A tryptophan on a helix stands out in the site studied here, part of a DUF732 domain-containing protein from Mycobacterium sp. 1465703.0. The binder is a nanobody (VHH) of 121 residues. All structures and outcomes below come from a model that predicts protein structures, and none has been tested by experiment.

Target sequence, possibly a single domain of the protein: MEYVYDVMVRRHYNFANPDEAVKYGYGICDNLRGNASYAQIMGDVKRDVMPNDEFAANYLVSYAVNLLCPAQIWQLRNSAAGYQPPAQ

Starting binder: QVQLVESGGRLVQTGGSLRLSCAASGDLSNVILMGWFRQAPGKEREFVAAIRWSTGDTYYADSVAGRFTISRDNAKNTVALQMNSLKPEDTAIYYCAAVALNDDGLFEDYWGQGTQVTVSS

Backbone model:
Amino acid sequence: MEYVYDVMVRRHYNFANPDEAVKYGYGICDNLRGNASYAQIMGDVKRDVMPNDEFAANYLVSYAVNLLCPAQIWQLRNSAAGYQPPAQ
Amino acid sequence: QVQLVESGGRLVQTGGSLRLSCAASGDLSNVILMGWFRQAPGKEREFVAAIRWSTGDTYYADSVAGRFTISRDNAKNTVALQMNSLKPEDTAIYYCAAVALNDDGLFEDYWGQGTQVTVSS
């Protein structure tokens, strides 16, 4: 699965195994279907799996939605309108 | 840069059929999905249908599933929406949409100008 390769091999995100990476990715999809915004999902990702890195968090969110729930891409994008990264 | 041009919107009677077309041009190298949205007066723009460019996988809103069919012509970089069993509630401006995703995880959205579909009772 291209998603597992991108998040575990290419980017070395902090998942214990491929199944946890997949569950997390589908969790993003479920939250998005439940109307979580881009900002909420980014906040969760930065807390759960990454250092406070805006680029890396966006990469995970974008590729999870693109590869696991592509029908939700425009919902994700619409909720990102006007998004400002928090000051670091 | 991607440009999208819709065509085919017109007035049709309830129960009728209509085919919309969307021509894409420009740099399509990162386009991952193309599809259709619609916006009725006083309502928010809503998803109608999408097709994944690389695989041909299709996705539909529940309100149009079974009545509308999205398809693509890879040789012409076009996407079509075949609309059957049309109802007055399908009346809207229909927008072609595309989304690109680059290697850095950045999405880019593109929209056409819209084409009016009106379904009379």
């Amino acid at each position: 699965m291209e998603y597992v390769y991108d998040v575990m091999v290419r980017r070395h995100y902090n998942f214990a195994n491929p199944d946890e990476a997949v569950k997390y990715g589908y969790g993003i999809c479920d939250n998005l279907r439940g109307n979580a915004s881009y900002a909420q999902i980014m906040g969760d990702v930065k807390r759960d799996v990454m250092p406070n890195d805006e680029f890396a968090a966006n990469y995970l969110v974008s590729y999870a939605v693109n590869l696991l729930c592509p029908a939700q891409i425009w919902q994700l994008r619409n909720s990102a309108a006007g998004y400002q990264p928090p000051a670091q | 840069q991607v440009q999208l041009v819709e065509s085919g919107g017109r007035l049709v009677q309830t129960g009728g059929s209509l085919r919309l077309s969307c021509a894409a041009s420009g740099d399509l190298s990162n386009v991952i999905l193309m599809g259709w949205f619609r916006q009725a007066p006083g309502k928010e723009r809503e998803f109608v249908a999408a097709i994944r460019w690389s695989t041909g996988d299709t996705y539909y809103a529940d309100s149009v599933a079974g009545r509308f069919t999205i398809s693509r012509d890879n040789a012409k970089n076009t996407v079509a929406l075949q609309m059957n069993s049309l109802k007055p509630e399908d009346t809207a401006i229909y927008y072609c949409a595309a989304v690109a995703l680059n290697d850095d995880g950045l999405f880019e959205d593109y929209w056409g100008q819209g084409t009016q579909v009106t379904v009379s009772s």

Residues are numbered sequentially along each chain, without an antibody numbering scheme. The tryptophan is the target's Trp74, and at the start it is surrounded by the binder's Leu33, Phe37, Phe47, Ala50, Ala97 and Val99. The binder's CDR3 loop also reaches along the target's helical surface from Phe55 to Arg77. Every edit is made in the binder, and each mutant is built from and compared with the running best, initially the starting design.

## Mutant 1

What happens when Ile32→Val in CDR1 is combined with Leu106→Ile in CDR3?

The modelled interface improves greatly, and this mutant becomes the running best. Ile32 only grazes the target's Asn66 and Ile73, whereas the shorter Val32 sits against Asn66, as the binder's Phe107 now does too. Binder residue 106 skims the target's Asn58 both before and after. A smaller side chain at 32 may let the loops settle closer, but neither edit is tested alone, so neither can take the credit.

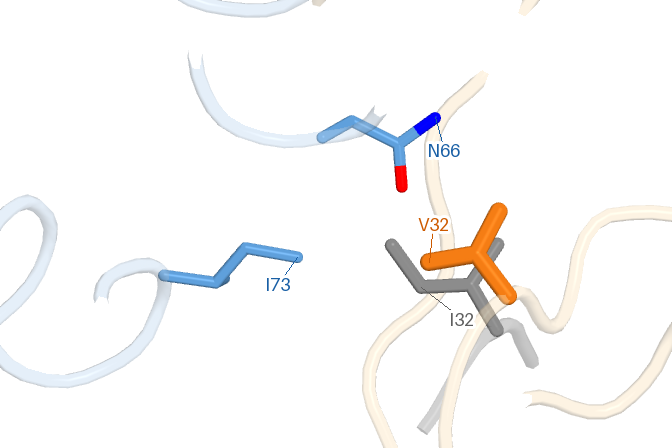
Ile32→Val near the target's Asn66 and Ile73, with the old side chain gray, the new one orange and target residues blue. These views use one predicted model apiece and draw its polar contacts as dashes; the text goes by what most predictions agree on, which may be fewer bonds.

## Mutant 2

How does Asn102→Asp in CDR3 affect the design?

Predicted affinity is essentially unchanged, and Asn102 stays. Both residues make a backbone hydrogen bond to the target's Tyr63. Such a bond needs no particular side chain, which may be why exchanging an amide for a negative charge matters so little.

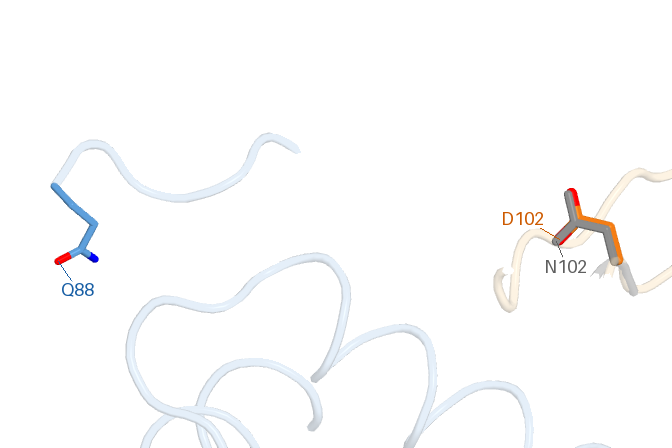
Asn102→Asp, shown with the target's Gln88.

## Mutant 3

What does Phe107→Asp in CDR3 do?

It is strongly disfavored by the calculation and is dropped. Phe107 lies against the target's Ser62, Asn66, Ile73 and Arg77, and its backbone hydrogen-bonds to Arg77. With aspartate, the model cannot place the binder reliably. A nearby arginine might seem to invite an acid, but a short, charged side chain probably cannot replace the broad nonpolar surface of the ring.

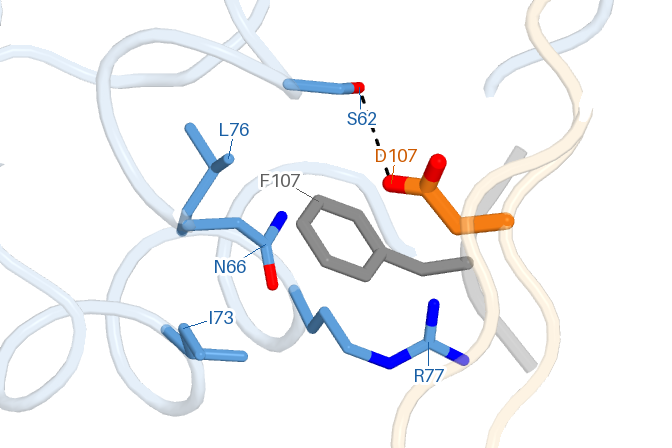
Phe107→Asp among the target's Ser62, Asn66, Ile73, Leu76 and Arg77.

## Mutant 4

How does the binder fare with Gly105→Thr in CDR3?

Predicted affinity is much lower, so Gly105 is retained. The glycine's backbone forms hydrogen bonds with the target's Asn58 and Ser62, while the threonine mutant has no dependable pose. Glycine can approach a surface closely and adopt backbone angles that are difficult for other residues. A branched side chain could interfere with either ability.

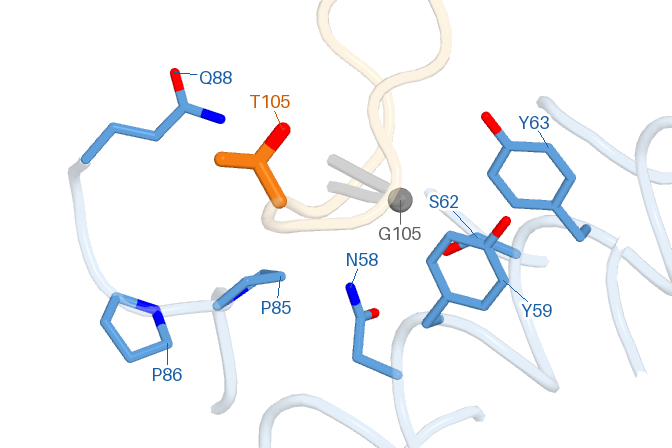
Gly105→Thr, overlaid on the earlier design's pose, with the target's Asn58, Tyr59, Ser62 and Tyr63.

## Mutant 5

What follows from Leu33→Asn in CDR1?

The edit is predicted to strengthen binding by a clear margin and joins the running best. Leu33 rests against the target's Pro70 and Trp74. Asn33 keeps the Trp74 contact and hydrogen-bonds to the backbone of Pro70, so an amide of similar size seems to suit this partly polar spot.

The gain comes despite losses elsewhere. The binder's Tyr59 no longer touches the target's Pro70, and the binder's Phe107 gives up both its contact with Asn66 and its backbone hydrogen bond to Arg77.

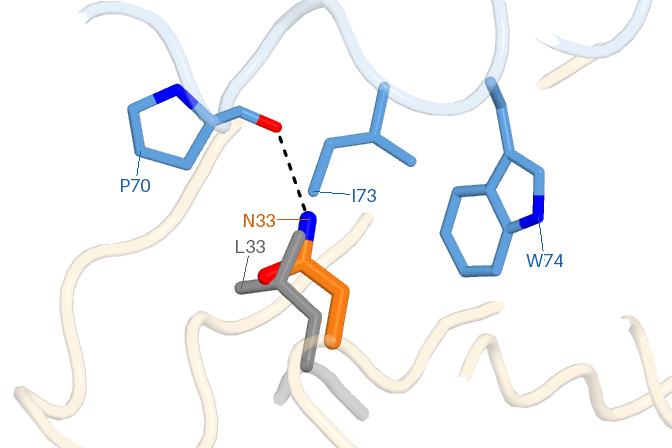
Leu33→Asn beside the target's Pro70, Ile73 and Trp74.

## Mutant 6

What is the effect of Val32→Phe in CDR1 together with Ala50→Met in CDR2?

The modelled interface deteriorates sharply, and neither edit is kept. In the running best, Val32 meets the target's Asn66 and Ala50 meets its Trp74. With both enlarged, no convincing complex emerges. Crowding is plausible at either position, and this mutant alone cannot tell them apart.

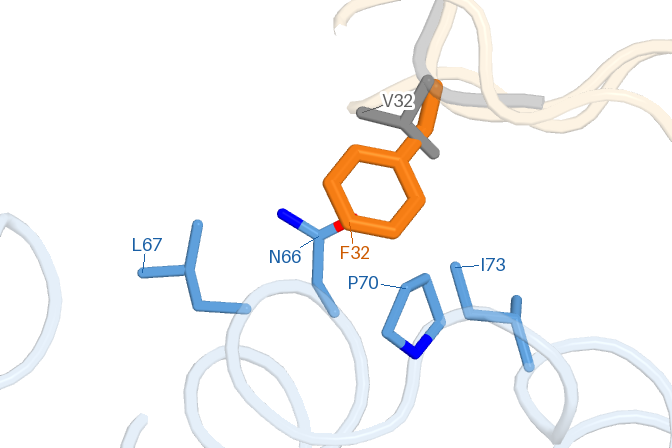
Val32→Phe, overlaid on the earlier design's pose, near the target's Asn66, Leu67, Pro70 and Ile73.

## Mutant 7

What comes of pairing Leu101→Ala with Phe107→Gln, both in CDR3?

The calculation heavily disfavors the pair, and the running best stands. Leu101 covers the target's Ser62, Tyr63 and Asn66, while Phe107 covers Ser62, Ile73 and Arg77. The mutant's placement is too uncertain to read new contacts from. Both edits remove nonpolar surface from the same patch, a likely cause, though their separate costs are unknown.

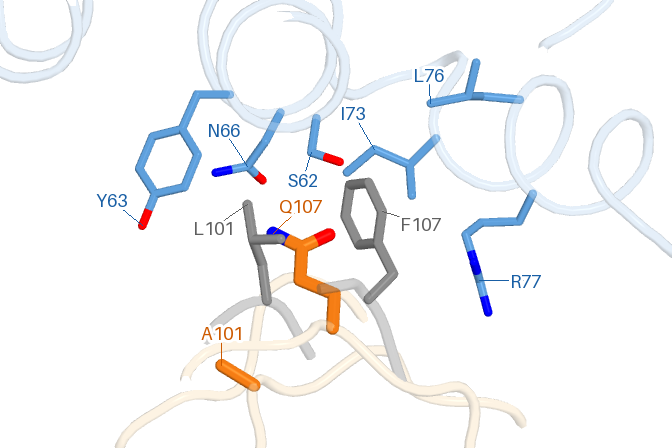
Leu101→Ala and Phe107→Gln, overlaid on the earlier design's pose, with the target's Ser62, Tyr63, Asn66, Ile73 and Arg77.

## Mutant 8

And what about Phe107→Ile by itself?

It is predicted to weaken binding greatly, so Phe107 remains. The ring's contacts with the target's Ser62, Ile73 and Arg77 give way to a complex the model cannot settle on. Isoleucine is hydrophobic too, so that property is apparently not enough. Taken with the aspartate and glutamine mutants, this suggests that the site needs the reach and flat shape of an aromatic ring.

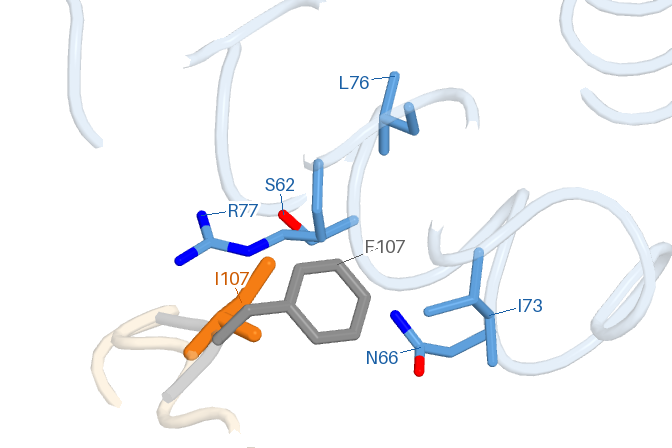
Phe107→Ile among the target's Ser62, Asn66, Ile73, Leu76 and Arg77.

## Mutant 9

How does Asn33→Trp in CDR1 turn out?

Predicted affinity is far lower, and the edit is discarded. Trp33 leans on the target's Pro70 and Ile73, but lacks the asparagine's hydrogen bond to the Pro70 backbone and its contact with Trp74. The binder's Ala50 also loses touch with Trp74, and its Leu101 with Ser62. The bulky indole seems to gain its own contacts by disturbing the fit around the target's tryptophan.

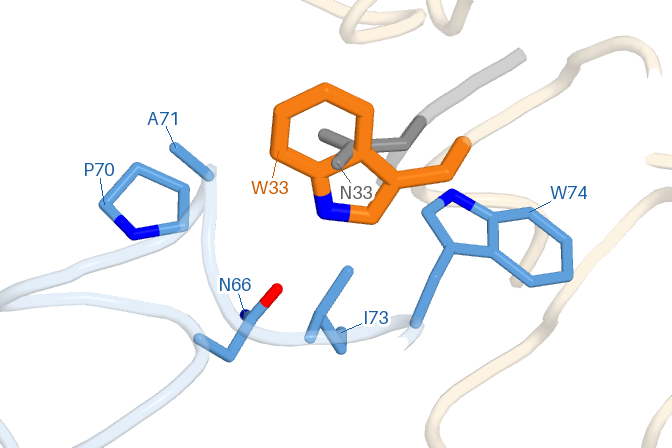
Asn33→Trp near the target's Asn66, Pro70, Ala71, Ile73 and Trp74.

## Mutant 10

What changes with Ala97→Trp in CDR3?

The modelled interface deteriorates severely, so Ala97 stays. The alanine touches the target's Trp74, whereas Trp97 meets Ile73 and the binder shifts position. The binder's Asn33 trades its Pro70 backbone hydrogen bond for one to the backbone of Asn66, and leaves Trp74 while resting against Pro70. The binder's Val32 parts from Asn66, and its Glu44 gains a hydrogen bond to the target's Asn78.

The new contacts do not compensate. Alanine probably helps by leaving room for the target's Trp74.

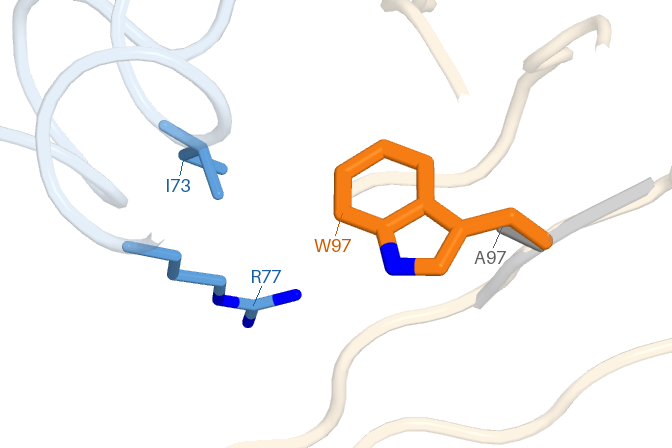
Ala97→Trp with the target's Ile73 and Arg77, the old binder overlaid on the new pose.

## Mutant 11

How do Val32→Trp in CDR1 and Asp104→Gln in CDR3 perform together?

They are predicted to weaken binding substantially, and both are dropped. Beforehand, Val32 contacts the target's Asn66, while Asp104 lies against Phe55 and forms a salt bridge with Arg11. Afterwards, the model finds no trustworthy arrangement. Added bulk at 32, the loss of charge at 104, or both could be responsible.

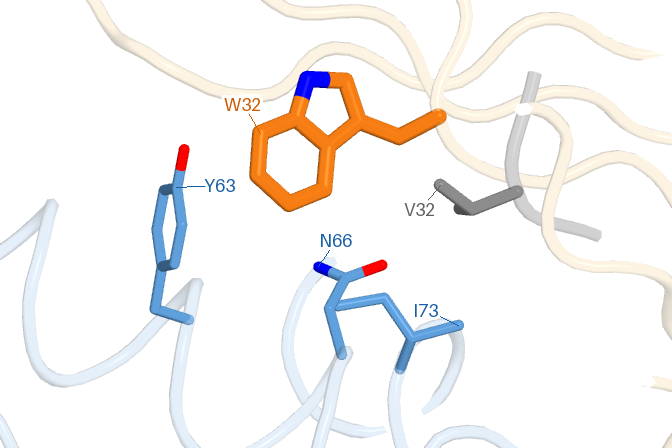
Val32→Trp near the target's Tyr63, Asn66 and Ile73.

## Mutant 12

What does Val32→Phe in CDR1 do on its own?

This single edit is strongly disfavored by the calculation, leaving Val32 in place. The valine fits against the target's Asn66, but phenylalanine leaves the binder without a reliable pose, presumably because the ring is too large. This edit is thus enough to account for the result of mutant 6, and the effect of Ala50→Met remains unknown.

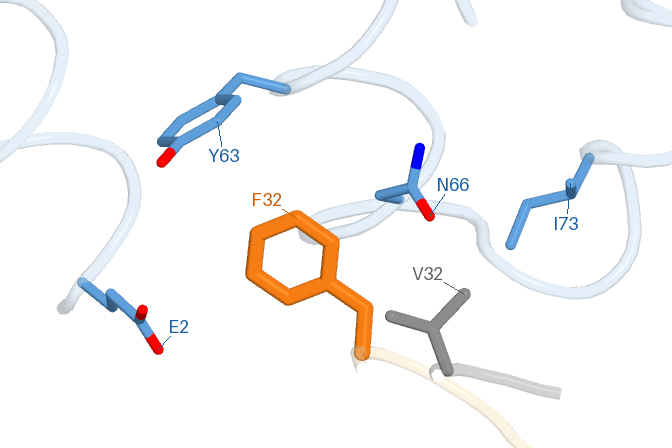
Val32→Phe with the target's Glu2, Tyr63, Asn66 and Ile73.

## Mutant 13

Where does Ala97→Glu in CDR3 lead?

It leads to much lower predicted affinity and is not carried forward. Ala97 lines the space around the target's Trp74, and with glutamate there the model cannot position the binder with confidence. Burying a charge beside the indole is likely to be costly. Since uncharged tryptophan is also disfavored here, however, size may be the shared problem.

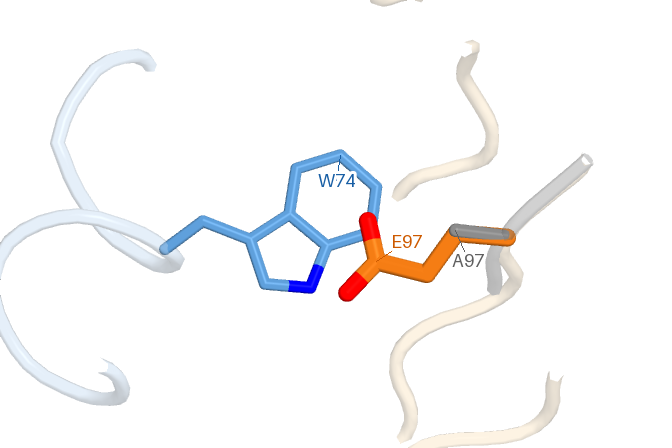
Ala97→Glu, overlaid on the earlier design's pose, beside the target's Trp74.

## Mutant 14

What results from Tyr59→Leu in CDR2 along with Asp103→Tyr in CDR3?

The modelled interface is about as good as before, and the running best is unchanged. Leu59 touches the target's Ala71 just as the tyrosine does. Asp103 has a backbone hydrogen bond to the target's Arg11, whereas Tyr103 makes one to Tyr63 and rests against Arg10. Both binder positions appear to allow some variation, although a gain at one could be masking a loss at the other.

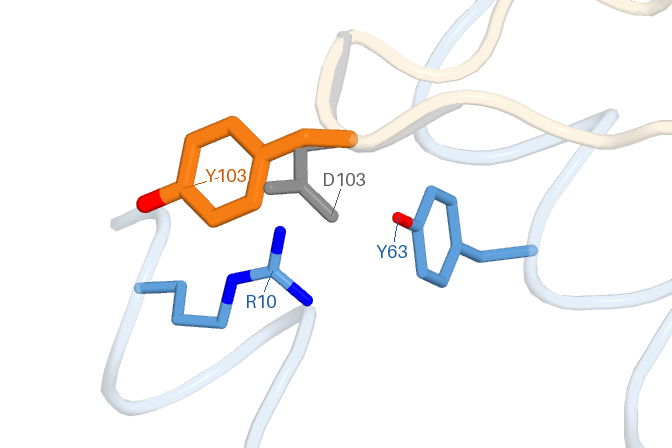
Asp103→Tyr with the target's Arg10 and Tyr63.

## Mutant 15

What is the outcome of Val32→Arg in CDR1?

Predicted affinity is lower by a wide margin, and Val32 is kept. Its contact with the target's Asn66 has no readable counterpart in the mutant, whose pose is uncertain. Arginine is flexible and could in principle hydrogen-bond to an asparagine, yet it fares like the aromatic residues tried here. Limited space is the simplest inference covering them all.

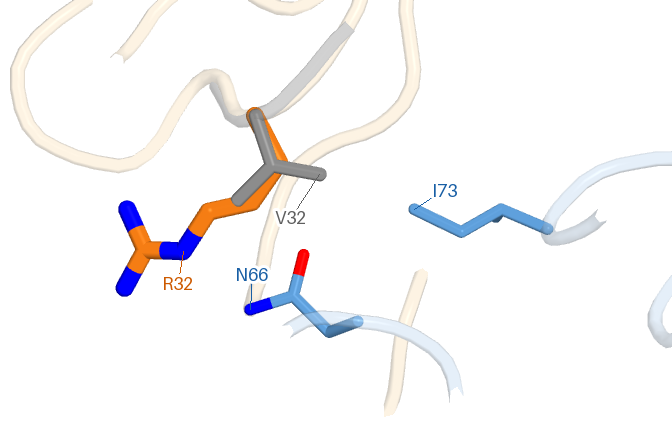
Val32→Arg, overlaid on the earlier design's pose, near the target's Asn66 and Ile73.

## Mutant 16

How does the design respond to Tyr59→Trp in CDR2?

The calculation strongly disfavors it, so Tyr59 stays. The tyrosine contacts the target's Ala71, while Trp59 contacts Pro70 in a shifted pose. The binder's framework residues Arg45 and Phe47 gain contacts with Trp74 and Ala71, respectively. Meanwhile, the binder's Val32 leaves Asn66, and its Asn33 loses Trp74 and switches its hydrogen bond from the backbone of Pro70 to that of Asn66.

CDR1 loses the same contacts as in mutant 10. Given that leucine is tolerated in mutant 14, the larger ring probably pushes the binder out of register.

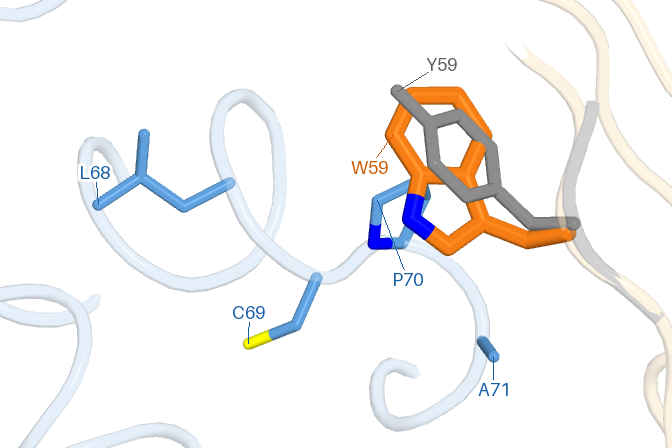
Tyr59→Trp with the target's Leu68, Cys69, Pro70 and Ala71, the old binder overlaid on the new pose.

## Mutant 17

What happens with Asn102→Trp in CDR3?

The modelled interface clearly improves, making this mutant the running best. Asn102 has a backbone hydrogen bond to the target's Tyr63, whereas Trp102 only brushes that residue, and the binder's Leu101 loses its contact with Ser62. These changes do not explain the gain. An effect on the shape of the loop is possible, but remains a guess.

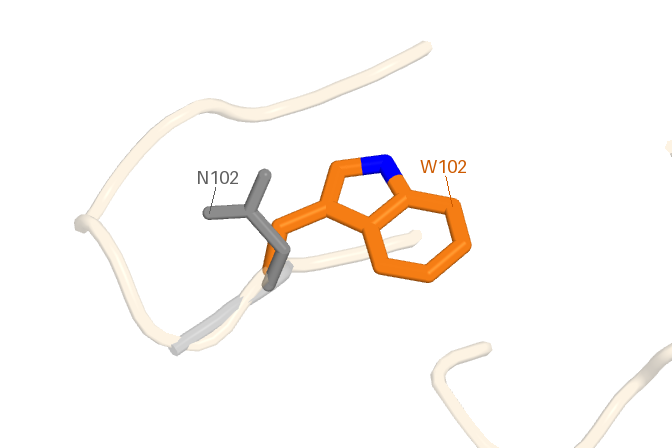
Asn102→Trp, with no target residue near enough to be drawn.

## Mutant 18

What does Gly105→Tyr in CDR3 bring?

It is predicted to weaken binding drastically, and the glycine is retained. Gly105 hydrogen-bonds through its backbone to the target's Asn58 and Ser62, while the tyrosine mutant yields no credible pose. Threonine and tyrosine differ widely in size and shape, so their shared outcome suggests that this spot has little room for any side chain.

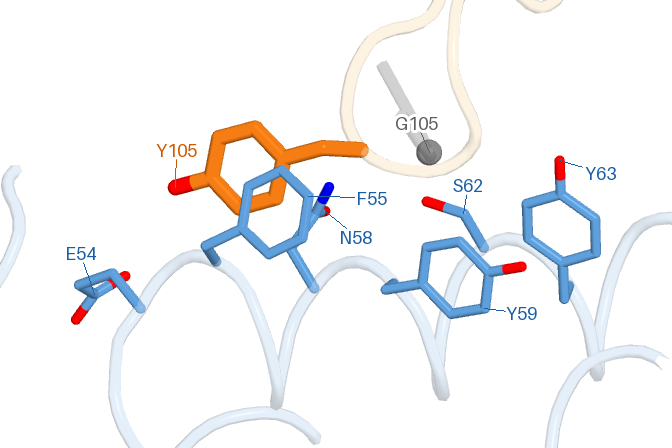
Gly105→Tyr, overlaid on the earlier design's pose, with the target's Phe55, Asn58, Tyr59, Ser62 and Tyr63.

## The resulting design

Mutant 17 is the best overall, carrying Ile32→Val, Leu33→Asn, Asn102→Trp and Leu106→Ile. The calculation favors it far above the starting design and models its interface with confidence.

Final binder: QVQLVESGGRLVQTGGSLRLSCAASGDLSNVVNMGWFRQAPGKEREFVAAIRWSTGDTYYADSVAGRFTISRDNAKNTVALQMNSLKPEDTAIYYCAAVALWDDGIFEDYWGQGTQVTVSS

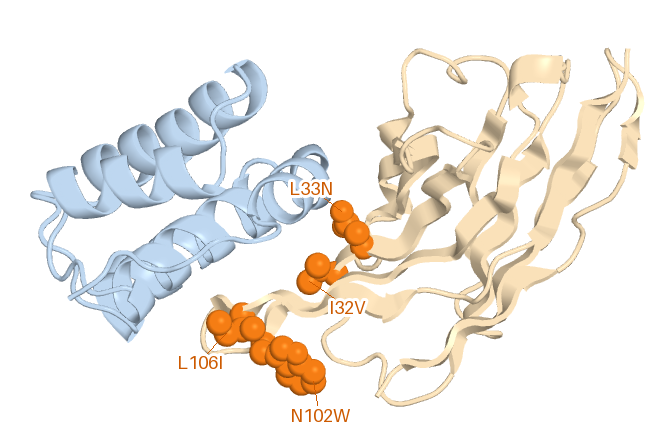
The whole final complex, with the target pale blue, the binder pale orange and the side chains that differ from the start as orange spheres.

## What the target wants

The predictions favor a binder that cradles the target's Trp74 without crowding it. The binder's Phe37, Phe47, Ala50, Ala97 and Val99 supply a nonpolar lining, and position 97 is best kept small. At the rim, a compact amide at binder position 33 can touch Trp74 while hydrogen-bonding to the target's Pro70 backbone. Position 32 suits a small residue such as valine against the target's Asn66.

In CDR3, the predictions favor phenylalanine at 107, spanning the target's Ser62, Asn66, Ile73 and Arg77, and glycine at 105, whose backbone bonds to Asn58 and Ser62. Tryptophan is favored at binder position 102, for no evident reason in the contacts.

Other contacts in the final model are not tested by single edits. The binder's Arg52 hydrogen-bonds to Asn66, its Leu101 lies against Tyr63 and Asn66, and its Asp104 touches Phe55. The binder's Asp103 makes a backbone hydrogen bond to Tyr63, and its Asp109 forms a salt bridge with Arg77 and a hydrogen bond to Trp74.

The changes to avoid, according to the predictions, are large side chains at binder positions 32 and 97, tryptophan at 33 or 59, replacing the glycine at 105, and giving up the aromatic ring at 107.